Supplementary Note: Stepwise mutation of an antibody Fv against a CopG family transcriptional regulator

The target is a CopG family transcriptional regulator from the Terrabacteria group, and the sequence shown may be one domain of it. Residues are numbered sequentially along each chain as shown.

Target sequence: MTKRTEPSILQNFDTEIAELIAKNRGISIMDALRIFLASKTHEMLENDEMKLWYFSPLAVFDMWENEEATGDPGNSLYLRGDEIE

Starting antibody, the first baseline (heavy-chain and light-chain variable domains): VH: QVQLPESGPRLVKPSETLSLTCSVSGESINGKYQSWTWIRQHPGKGLEWIGNINYLEYAYYSPSLKTRLTISIDTSKNQFYLRLNSATAADTAVYYCARVHLGPVKKGGHFDLMDVWGQGTTVTVSS VL: DIVMTQSPLSLPVTPGEPASISCRSSQSLDLGIGISLLDWYLQKPGQSPQLLIYLASNRFSGVPDRFSGSGSGTYFTLKISRVEAEDVGVYYCMQSFFNLPTFGQGTKVEIK

Computed backbone of the complex, before any changes:
Amino acid sequence: MTKRTEPSILQNFDTEIAELIAKNRGISIMDALRIFLASKTHEMLENDEMKLWYFSPLAVFDMWENEEATGDPGNSLYLRGDEIE
Amino acid sequence: QVQLPESGPRLVKPSETLSLTCSVSGESINGKYQSWTWIRQHPGKGLEWIGNINYLEYAYYSPSLKTRLTISIDTSKNQFYLRLNSATAADTAVYYCARVHLGPVKKGGHFDLMDVWGQGTTVTVSS
Amino acid sequence: DIVMTQSPLSLPVTPGEPASISCRSSQSLDLGIGISLLDWYLQKPGQSPQLLIYLASNRFSGVPDRFSGSGSGTYFTLKISRVEAEDVGVYYCMQSFFNLPTFGQGTKVEIK
Repeated sequence: MTKRTEPSILQNFDTEIAELIAKNRGISIMDALRIFLASKTHEMLENDEMKLWYFSPLAVFDMWENEEATGDPGNSLYLRGDEIE
Repeated sequence: QVQLPESGPRLVKPSETLSLTCSVSGESINGKYQSWTWIRQHPGKGLEWIGNINYLEYAYYSPSLKTRLTISIDTSKNQFYLRLNSATAADTAVYYCARVHLGPVKKGGHFDLMDVWGQGTTVTVSS
Repeated sequence: DIVMTQSPLSLPVTPGEPASISCRSSQSLDLGIGISLLDWYLQKPGQSPQLLIYLASNRFSGVPDRFSGSGSGTYFTLKISRVEAEDVGVYYCMQSFFNLPTFGQGTKVEIK
């Protein structure tokens, strides 16, 4: 079985990311939280083996933005090996 | 090249507010893959992280300083700031600003690292 | 808080000889993607800190290849294969956990 990230760690990150989404998109915190909890980025955060909660909230937010733009959080520069122009 | 000169009063009286400015030159402070950090170093001692601010103007603070600390950013002036209320002698230190920016990782991907530091400014809190 | 403990705290060296500094963390610094959140800085006399090694083993741009980093979990090492006079200063390890980065107490490297 894949180990899940500890609930208290997830709750803290869910709050931090929802605040960044709400501020960036000009939406309510509750709508931002619903969006994030349904995302592939959140699914990756739940997987304790990935240890994404060691990244900054801004880094995890970038993964979510890439998911929104491309369908794949793996397109984030934090996860992708491509050089930045 | 990016430079991060710190500025502000060198002497602060106890109970007053310690206020510092970091002026960013050589690039825009408004980049999405950057964030801006304050670090301090007490006399004869090591380094202490104070806090960080990102391009969304969301700030993160050291828990020990959080109740007295404000970090803010002004993109039009290309500057970010430190305000530490109710200063005491324990706040006497050299204060550095630093840039956090992406560095490549051998296994692929990128990670945040403090790659550019200012020269530091000494602040003394004394009667 | 994650406590970082460096050893030794003072390291007198002879130019041309190797040097080694260790750093131990109170918790594992490993990420699930094979990366450790451990950076090394050098603060030369009268200067601000400069980044040497990030994520345990990656040399920062412009850092000479005589510097190398290794380790994982809770134990990390910085090595200088042949010390030069310009390598004097205080070396700090830092765990780079975003919400509260913490530094070791420093290792002062000086010519004996």

All structures and outcomes here are computed, not measured: the effect of each mutation is inferred by comparing how favourably a structure prediction model rates the interface of the mutant and that of the baseline.

1. The first mutant combines heavy-chain Tyr33Leu, Tyr55Ser and Tyr58Phe with light-chain Phe97Trp. In the baseline, heavy-chain Tyr33 (CDR-H1) hydrogen-bonds to target Asp62 and packs against Asp62, Leu77 and Tyr78. In CDR-H2, Tyr55 packs against target Leu58, while Tyr58 hydrogen-bonds to Glu19 and covers Glu19 and Leu20. Light-chain Phe97 (CDR-L3) stacks on target Tyr54. It is this four-part change that is being evaluated, and the resulting binder is predicted to be a looser binder of the target than the baseline, which stands. The model does not place the mutant confidently, so no new contacts can be read. Losing hydroxyl groups and aromatic surface together may contribute, but the four effects cannot be separated.

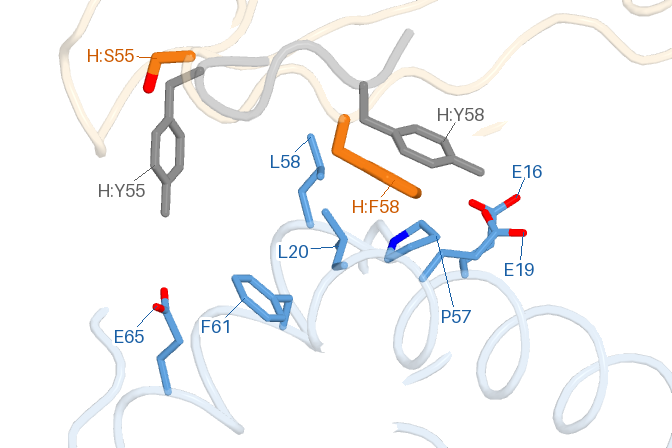
Close-up of heavy-chain Tyr58Phe and Tyr55Ser, with old side chains in gray, new ones in orange and target residues, including Glu19, Leu20 and Leu58, in blue. Each close-up shows one of several predicted models, with close polar atoms joined by dashes; some don't hold up in repeat predictions, and the text doesn't count them.

2. Heavy-chain Asp112Glu is a single mutation in CDR-H3. Asp112 hydrogen-bonds to target Ser56 and Tyr78 and also packs against Tyr78. With Asp112Glu applied, binding to the target is presumably reduced, and the baseline is kept. The mutant has no reliable predicted placement, so its contacts stay unknown. Glutamate keeps the negative charge but is one carbon longer, so a likely reading is that this site is sensitive to side-chain length as well as charge.

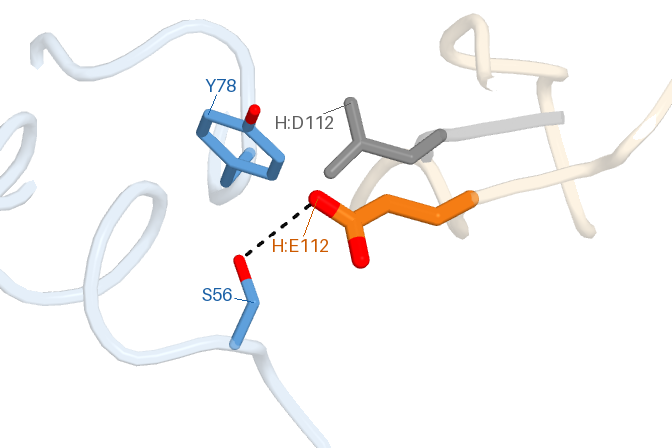
Close-up of heavy-chain Asp112Glu beside target residues Ser56 and Tyr78.

3. This mutant carries heavy-chain Leu56Gln and Phe111Arg with light-chain Asp30Ile and Leu31Tyr. Heavy-chain Leu56 (CDR-H2) packs against target Leu20, Asn24 and Phe61, and its backbone hydrogen-bonds to Lys23. Heavy-chain Phe111 (CDR-H3) packs against target Phe55. In CDR-L1, Asp30 only grazes target Lys51 and Tyr54, whereas Leu31 packs against Tyr54. The model suggests that the combination leaves affinity for the target lower than before, so the baseline does not change. The predicted pose is too uncertain to give new contacts. Two of the mutations put polar or charged groups where nonpolar side chains had met largely nonpolar surface, a plausible but unisolated cause.

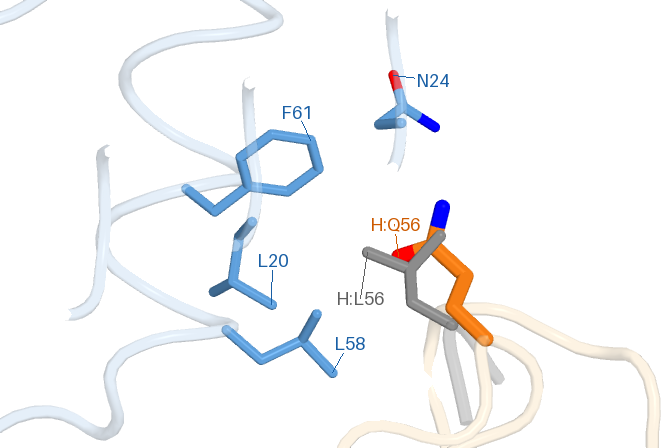
Close-up of heavy-chain Leu56Gln, with the mutant laid onto the earlier design's pose, near target residues Leu20, Asn24, Leu58 and Phe61.

4. Two light-chain mutations are paired here: Ile33Trp in CDR-L1 and Phe98Ser in CDR-L3. Ile33 has no lasting contact with the target, while Phe98 packs against target Ser56. As a variant of the baseline, Ile33Trp with Phe98Ser is predicted to be a weaker binder of the target, and it is set aside. The model again gives no dependable placement for the new side chains. Serine offers far less surface than phenylalanine and tryptophan is much bulkier than isoleucine, so either change could be responsible.

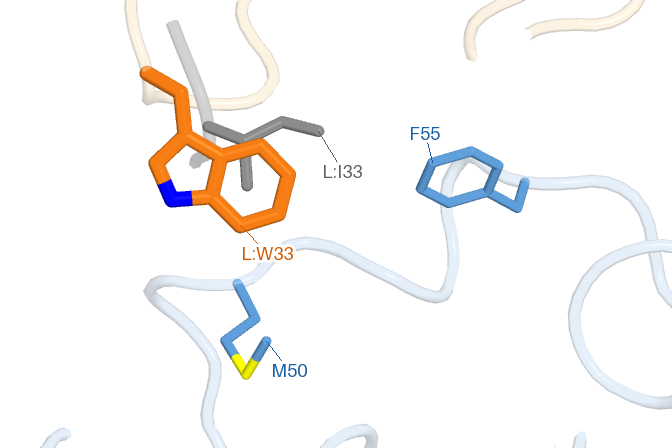
Close-up of light-chain Ile33Trp, with the mutant laid onto the earlier design's pose, near target residues Met50 and Phe55.

5. Heavy-chain Tyr58Thr is tested alone. Tyr58, in CDR-H2, hydrogen-bonds to target Glu19 and packs against Glu19 and Leu20. Status of Tyr58Thr: predicted affinity improved over the baseline, so this mutant becomes the new baseline. Thr58 still packs against target Leu20 and now hydrogen-bonds to Lys23, and the backbone of neighbouring heavy-chain Glu57 also gains a hydrogen bond to Lys23. Threonine is small yet has both a methyl and a hydroxyl group, which probably lets it serve the nonpolar and the polar neighbour at once.

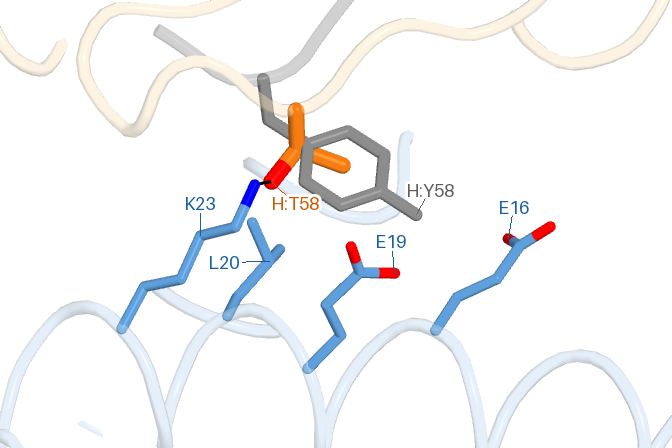
Close-up of heavy-chain Tyr58Thr near target residues Glu16, Glu19, Leu20 and Lys23.

6. Heavy-chain Tyr60Asn (CDR-H2) is combined with heavy-chain Lys106Tyr (CDR-H3). Tyr60 packs against target Glu16 and Pro57; Lys106 has no steady contact with the target. It is this pair that is being evaluated, and the resulting binder is predicted to be a far looser binder of the target than the baseline, which is retained. Neither Asn60 nor Tyr106 holds a steady target contact, and heavy-chain Tyr55 loses its packing on target Leu58. The lost aromatic surface at position 60 is a likely contributor, although Lys106Tyr is not tested separately.

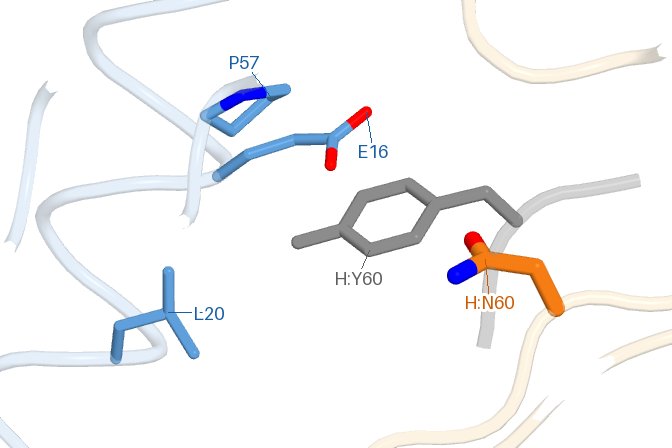
Close-up of heavy-chain Tyr60Asn near target residues Glu16, Leu20 and Pro57.

7. Light-chain Leu29Tyr and Ile35Tyr both fall in CDR-L1. Leu29 makes only marginal contact with target Tyr54, and Ile35 has no steady contact. With both mutations applied, binding to the target is presumably enhanced, and the double mutant becomes the baseline. Tyr29 now packs against target Tyr54, while Tyr35 remains without a steady contact. Added aromatic surface against Tyr54 may help, but the pair is not split, so an indirect effect of Tyr35 remains possible.

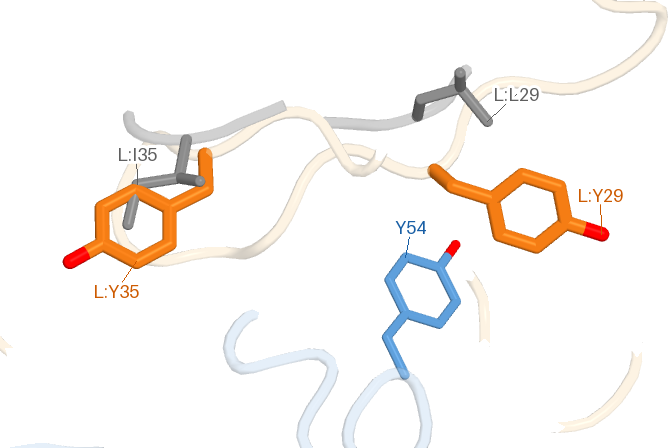
Close-up of light-chain Leu29Tyr and Ile35Tyr near target residue Tyr54.

8. Four mutations are made together: heavy-chain Leu56Ile and Thr58Ser, and light-chain Tyr29Leu and Leu37Pro. Leu56 packs against target Leu20, Asn24 and Phe61; Thr58 packs against Leu20 and hydrogen-bonds to Lys23. Light-chain Tyr29 and Leu37 (CDR-L1) both pack against target Tyr54. The model suggests that this set leaves affinity for the target lower than before, and the baseline stays. Ile56 keeps the old contacts and adds Lys23, but Ser58 only brushes Leu20 and Lys23, and both light-chain residues lose Tyr54. Heavy-chain Tyr33 also loses its hydrogen bond to Asp62, while His110 gains packing on Ile84. The shrinking of nonpolar and aromatic contact is the likelier cause, with no single mutation singled out.

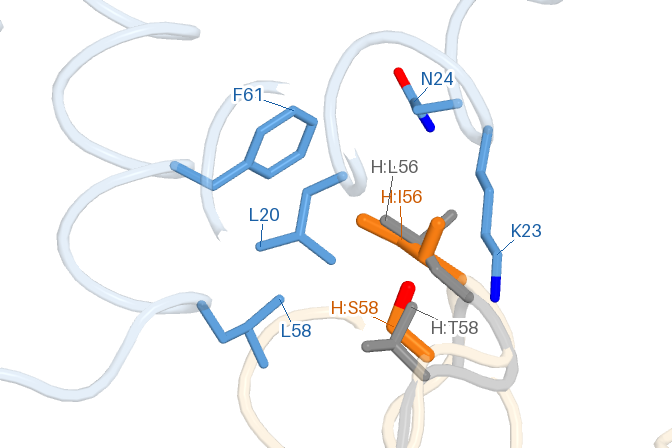
Close-up of heavy-chain Leu56Ile and Thr58Ser near target residues Leu20, Lys23, Asn24, Leu58 and Phe61.

9. Heavy-chain Leu56Ile is combined with heavy-chain His110Arg and light-chain Leu31Ala and Gly34Asp. Leu56 packs against target Leu20, Asn24 and Phe61. His110 (CDR-H3) packs against Leu77 and hydrogen-bonds to its backbone through both side chain and backbone. Light-chain Leu31 packs against Lys51, Tyr54 and Phe55, and Gly34 has no steady contact. As a variant of the baseline, this mutant is predicted to be a stronger binder of the target and is carried forward. Ile56 also reaches Lys23. The Arg110 side chain hydrogen-bonds to the backbone of Leu77 and Asp82, and its backbone pairs with that of Tyr78. Heavy-chain Val105 gains Gly81, and light-chain Phe98 exchanges Pro57 for Ile9 and Trp53. Ala31 and Asp34 have no steady contact, and Thr58 and light-chain Tyr29 lose their contacts with Lys23 and Tyr54. Arginine's capacity for several hydrogen bonds may help, but the gain belongs to the set.

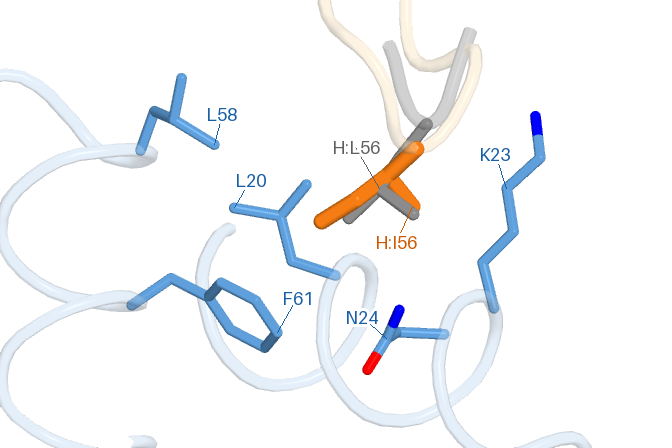
Close-up of heavy-chain Leu56Ile near target residues Leu20, Lys23, Asn24, Leu58 and Phe61.

10. Light-chain Asp30Tyr is a single mutation in CDR-L1, where Asp30 lies at the edge of the interface and scarcely meets target Tyr54. Status of Asp30Tyr: predicted affinity retained from the baseline, with no clear difference, so the baseline is left as it is. Tyr30 has no steady contact with the target. A side chain that contributes little before or after the change would be expected to matter little, despite the large difference in size and charge.

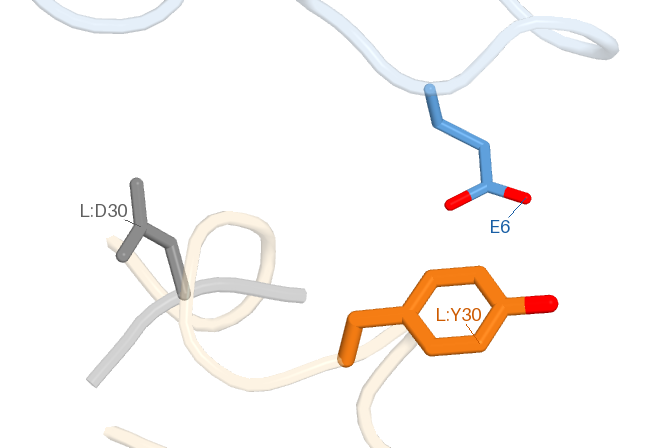
Close-up of light-chain Asp30Tyr, with the old binder laid onto the new pose, near target residue Glu6.

11. This mutant joins heavy-chain Ile56Glu and Asp112Phe with light-chain Tyr29Trp and Phe98Leu. Ile56 packs against target Leu20, Lys23, Asn24 and Phe61. Asp112 hydrogen-bonds to Ser56 and Tyr78 and packs against Tyr78. Light-chain Tyr29 lightly touches Trp53 and Tyr54, and Phe98 packs against Ile9 and Trp53. It is this set that is being evaluated, and the resulting binder is predicted to be a far looser binder of the target than the baseline, which remains. The model cannot settle the mutant's pose. Charge placed among nonpolar residues at 56, and a hydrogen-bonding acid replaced by a hydrocarbon ring at 112, are both credible causes.

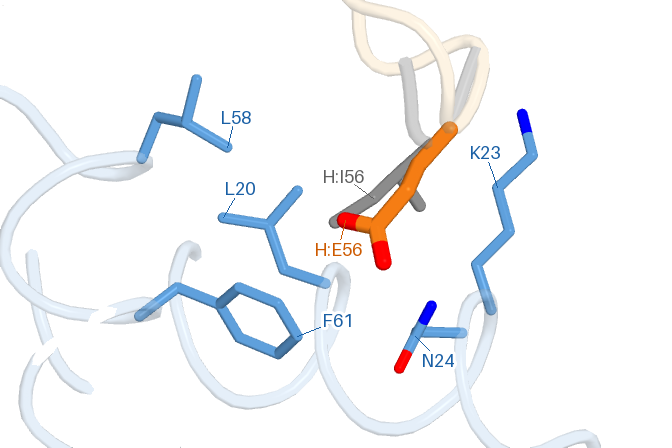
Close-up of heavy-chain Ile56Glu, with the mutant laid onto the earlier design's pose, near target residues Leu20, Lys23, Asn24, Leu58 and Phe61.

12. Heavy-chain Tyr33Phe, Tyr55Trp and Ile56Lys are combined with light-chain Asp30Ser. Tyr33 packs against target Asp62, Leu77 and Tyr78; Tyr55 packs against Leu58 and hydrogen-bonds to Glu65; Ile56 packs against Leu20, Lys23, Asn24 and Phe61; light-chain Asp30 barely reaches Tyr54. With these four applied, binding to the target is presumably much reduced, and the mutant is not adopted. The whole predicted pose shifts. Lys56 forms a salt bridge with target Glu65, but Trp55 has no steady contact, Phe33 packs only against Ile84, and Ser30 barely meets Glu6. Thr58 moves from Leu20 to Phe61. The new salt bridge apparently does not repay the lost nonpolar packing, though the blame cannot be divided.

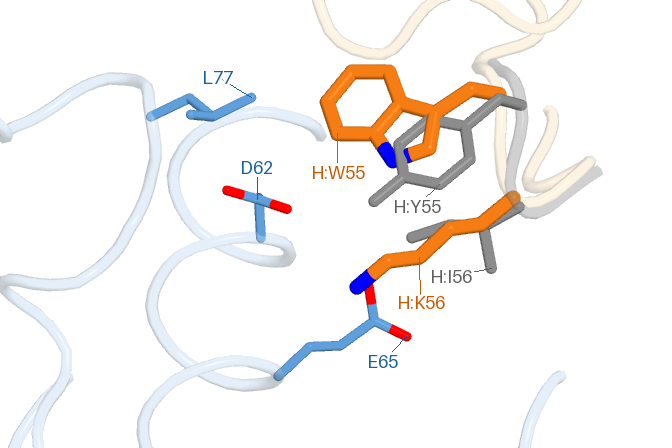
Close-up of heavy-chain Ile56Lys and Tyr55Trp, with the old binder laid onto the new pose, near target residues Asp62, Glu65 and Leu77.

13. Light-chain Leu37Val (CDR-L1) is paired with light-chain Asn99Asp (CDR-L3). Leu37 packs against target Tyr54, and Asn99 packs against Pro57. The model suggests that the pair leaves affinity for the target far lower than before, so the baseline persists. Val37 retains only a faint contact with Tyr54, and Asp99 has no steady one. Light-chain Phe98 loses its packing on Trp53, although Ile33 gains packing there. Valine's smaller side chain and aspartate's added charge may both count; which matters more is unresolved.

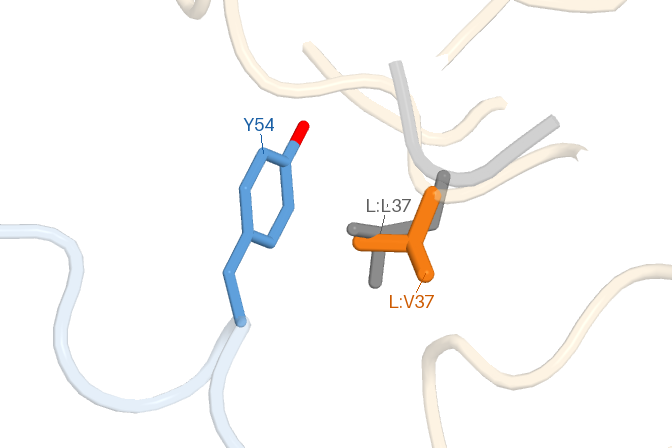
Close-up of light-chain Leu37Val near target residue Tyr54.

14. Heavy-chain Ile56Pro is made alone. Ile56 packs against target Leu20, Lys23, Asn24 and Phe61. As a variant of the baseline, Ile56Pro is predicted to be a far weaker binder of the target, and it is discarded. Pro56 keeps only a backbone hydrogen bond to Lys23. Heavy-chain Tyr55 loses Leu58, and Asp112 loses its hydrogen bond to Ser56. Lys32 gains a salt bridge with Asp62, Tyr60 gains Leu58 and Arg110 gains Leu77, evidently without compensating. Proline is nonpolar but rigid, so the loss probably reflects both missing side-chain packing and a disturbed loop.

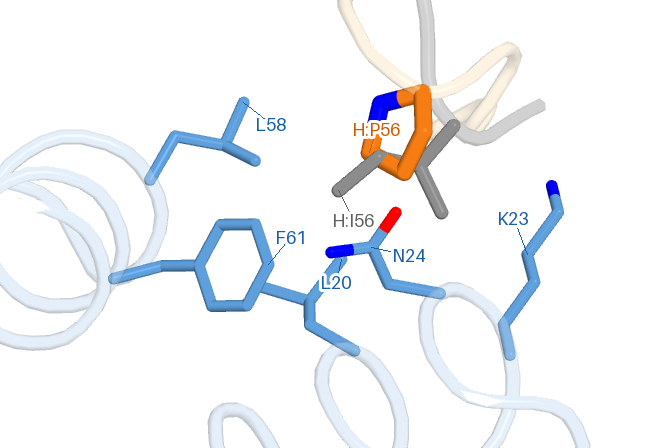
Close-up of heavy-chain Ile56Pro near target residues Leu20, Lys23, Asn24, Leu58 and Phe61.

15. Light-chain Phe97Tyr adds a hydroxyl group to a CDR-L3 ring that packs against target Trp53 and Tyr54. Status of Phe97Tyr: predicted affinity about level with the baseline, which is not replaced. Tyr97 keeps Tyr54 but no longer packs against Trp53. The retained aromatic contact probably explains why so little changes.

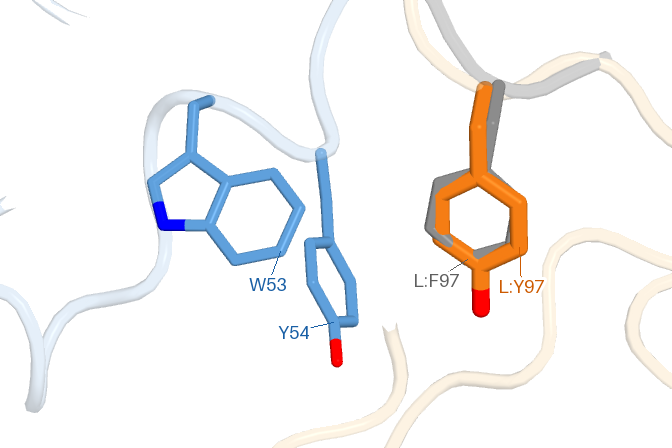
Close-up of light-chain Phe97Tyr near target residues Trp53 and Tyr54.

16. Heavy-chain Lys32Arg exchanges one positively charged residue for another in CDR-H1, where Lys32 forms a salt bridge with target Glu65. It is Lys32Arg that is being evaluated, and the resulting binder is predicted to be about as tight a binder of the target as the baseline, which is kept. Arg32 forms the same salt bridge. Preserved charge is the simplest explanation.

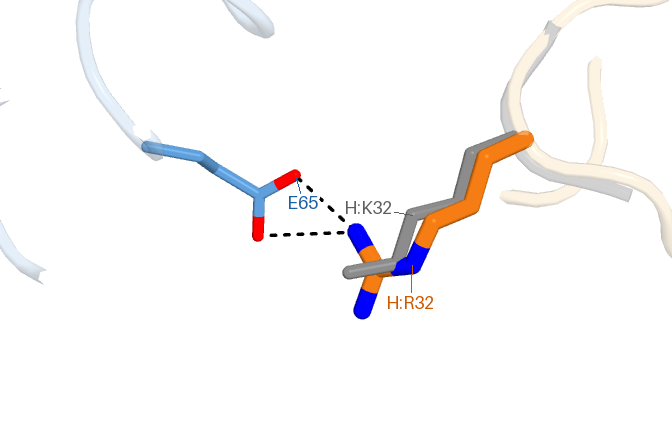
Close-up of heavy-chain Lys32Arg near target residue Glu65.

17. Light-chain Phe97Val returns to the CDR-L3 position that packs against target Trp53 and Tyr54, this time removing the ring. With Phe97Val applied, binding to the target is presumably maintained, and the baseline again stays. Val97 still packs against both residues. Nonpolar contact therefore seems sufficient here, with no strict need for an aromatic side chain.

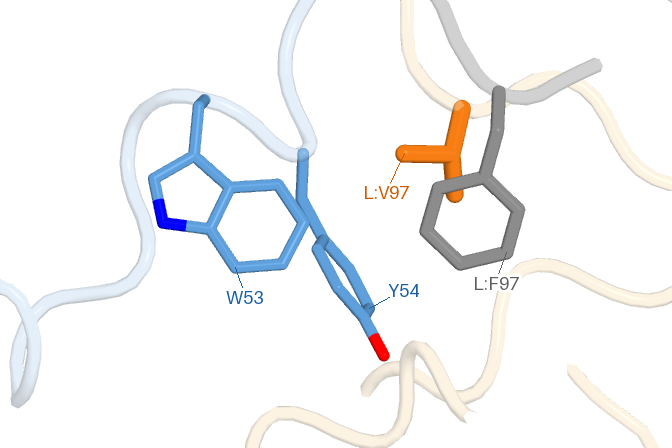
Close-up of light-chain Phe97Val near target residues Trp53 and Tyr54.

18. Heavy-chain Val105Gly removes a CDR-H3 side chain that packs against target Gly81 and Glu83. The model suggests that Val105Gly leaves affinity for the target roughly where it was, and the mutation is not carried forward. Gly105 only skims Gly81. Heavy-chain Tyr33 loses its packing on Asp62, and Arg110 loses its hydrogen bond to the Asp82 backbone. The contacts alone would suggest some cost, so they do not explain the unchanged prediction.

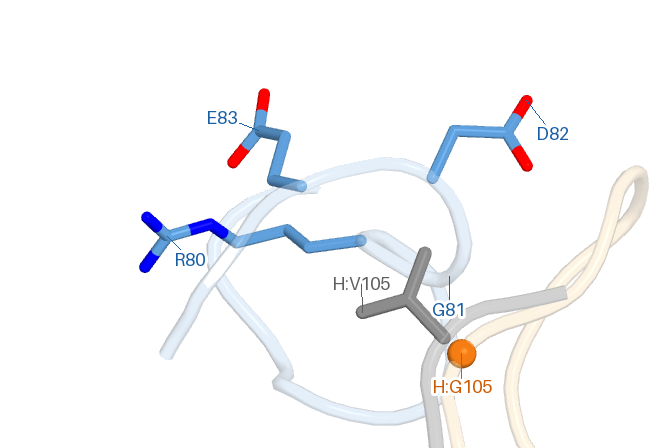
Close-up of heavy-chain Val105Gly near target residues Arg80, Gly81, Asp82 and Glu83.

The best design overall is the mutant from paragraph 9. It carries heavy-chain Leu56Ile, Tyr58Thr and His110Arg, and light-chain Leu29Tyr, Leu31Ala, Gly34Asp and Ile35Tyr. It is predicted to bind far more tightly than the starting antibody; whether it binds in reality is unknown.

Final design (heavy-chain and light-chain variable domains): VH: QVQLPESGPRLVKPSETLSLTCSVSGESINGKYQSWTWIRQHPGKGLEWIGNINYIETAYYSPSLKTRLTISIDTSKNQFYLRLNSATAADTAVYYCARVHLGPVKKGGRFDLMDVWGQGTTVTVSS VL: DIVMTQSPLSLPVTPGEPASISCRSSQSYDAGIDYSLLDWYLQKPGQSPQLLIYLASNRFSGVPDRFSGSGSGTYFTLKISRVEAEDVGVYYCMQSFFNLPTFGQGTKVEIK

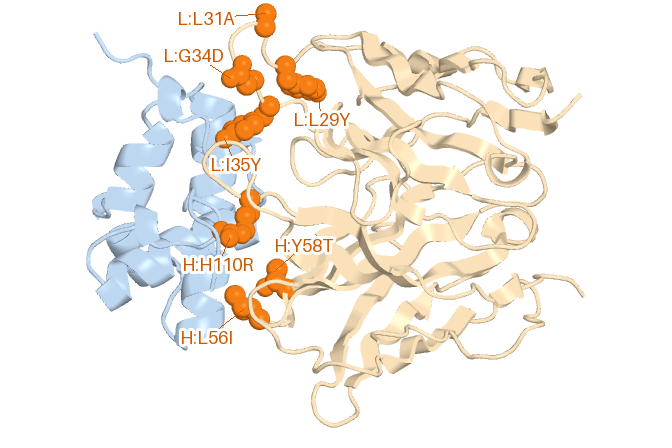
The whole final complex, with the target in pale blue, the binder in pale orange and the side chains that differ from the start as orange spheres.

What the predictions favor is a nonpolar core ringed by a few well-placed polar contacts. At its centre, heavy-chain position 56 calls for a branched aliphatic side chain against target Leu20 and Phe61. Leucine and isoleucine both serve, though any advantage of isoleucine is not isolated. Proline alone is strongly disfavored, and glutamine, glutamate and lysine appear only in losing combinations. Nearby, position 58 favors threonine over tyrosine; serine and phenylalanine are less promising, but neither is tested alone.

Heavy-chain Tyr33, Tyr55 and Tyr60 are best kept, since every mutant replacing one of them is predicted to be weaker, always alongside other changes. Position 32 needs a positive charge facing target Glu65, as lysine or arginine. Position 112 favors aspartate, and even glutamate is predicted to cost affinity. Arginine at 110 suits the backbone of the target's Leu77 to Asp82 stretch, though its benefit is not separated from its companions. Phe111 is a sensible residue to retain against Phe55, and position 105 tolerates even glycine.

On the light-chain, the target's Trp53 and Tyr54 favor nonpolar or aromatic partners. Leu37 and Phe98 are worth keeping, with the caution that their replacements were always tested in combination. Position 97 accepts phenylalanine, tyrosine or valine, and position 30 appears permissive. Tyrosines at 29 and 35 are favored as a pair, for reasons the contacts only partly show. Above all, the predictions advise against putting charge into the pocket around Leu20 and Phe61, stripping aromatic surface from CDR-H2, or assuming that one new salt bridge will repay lost packing.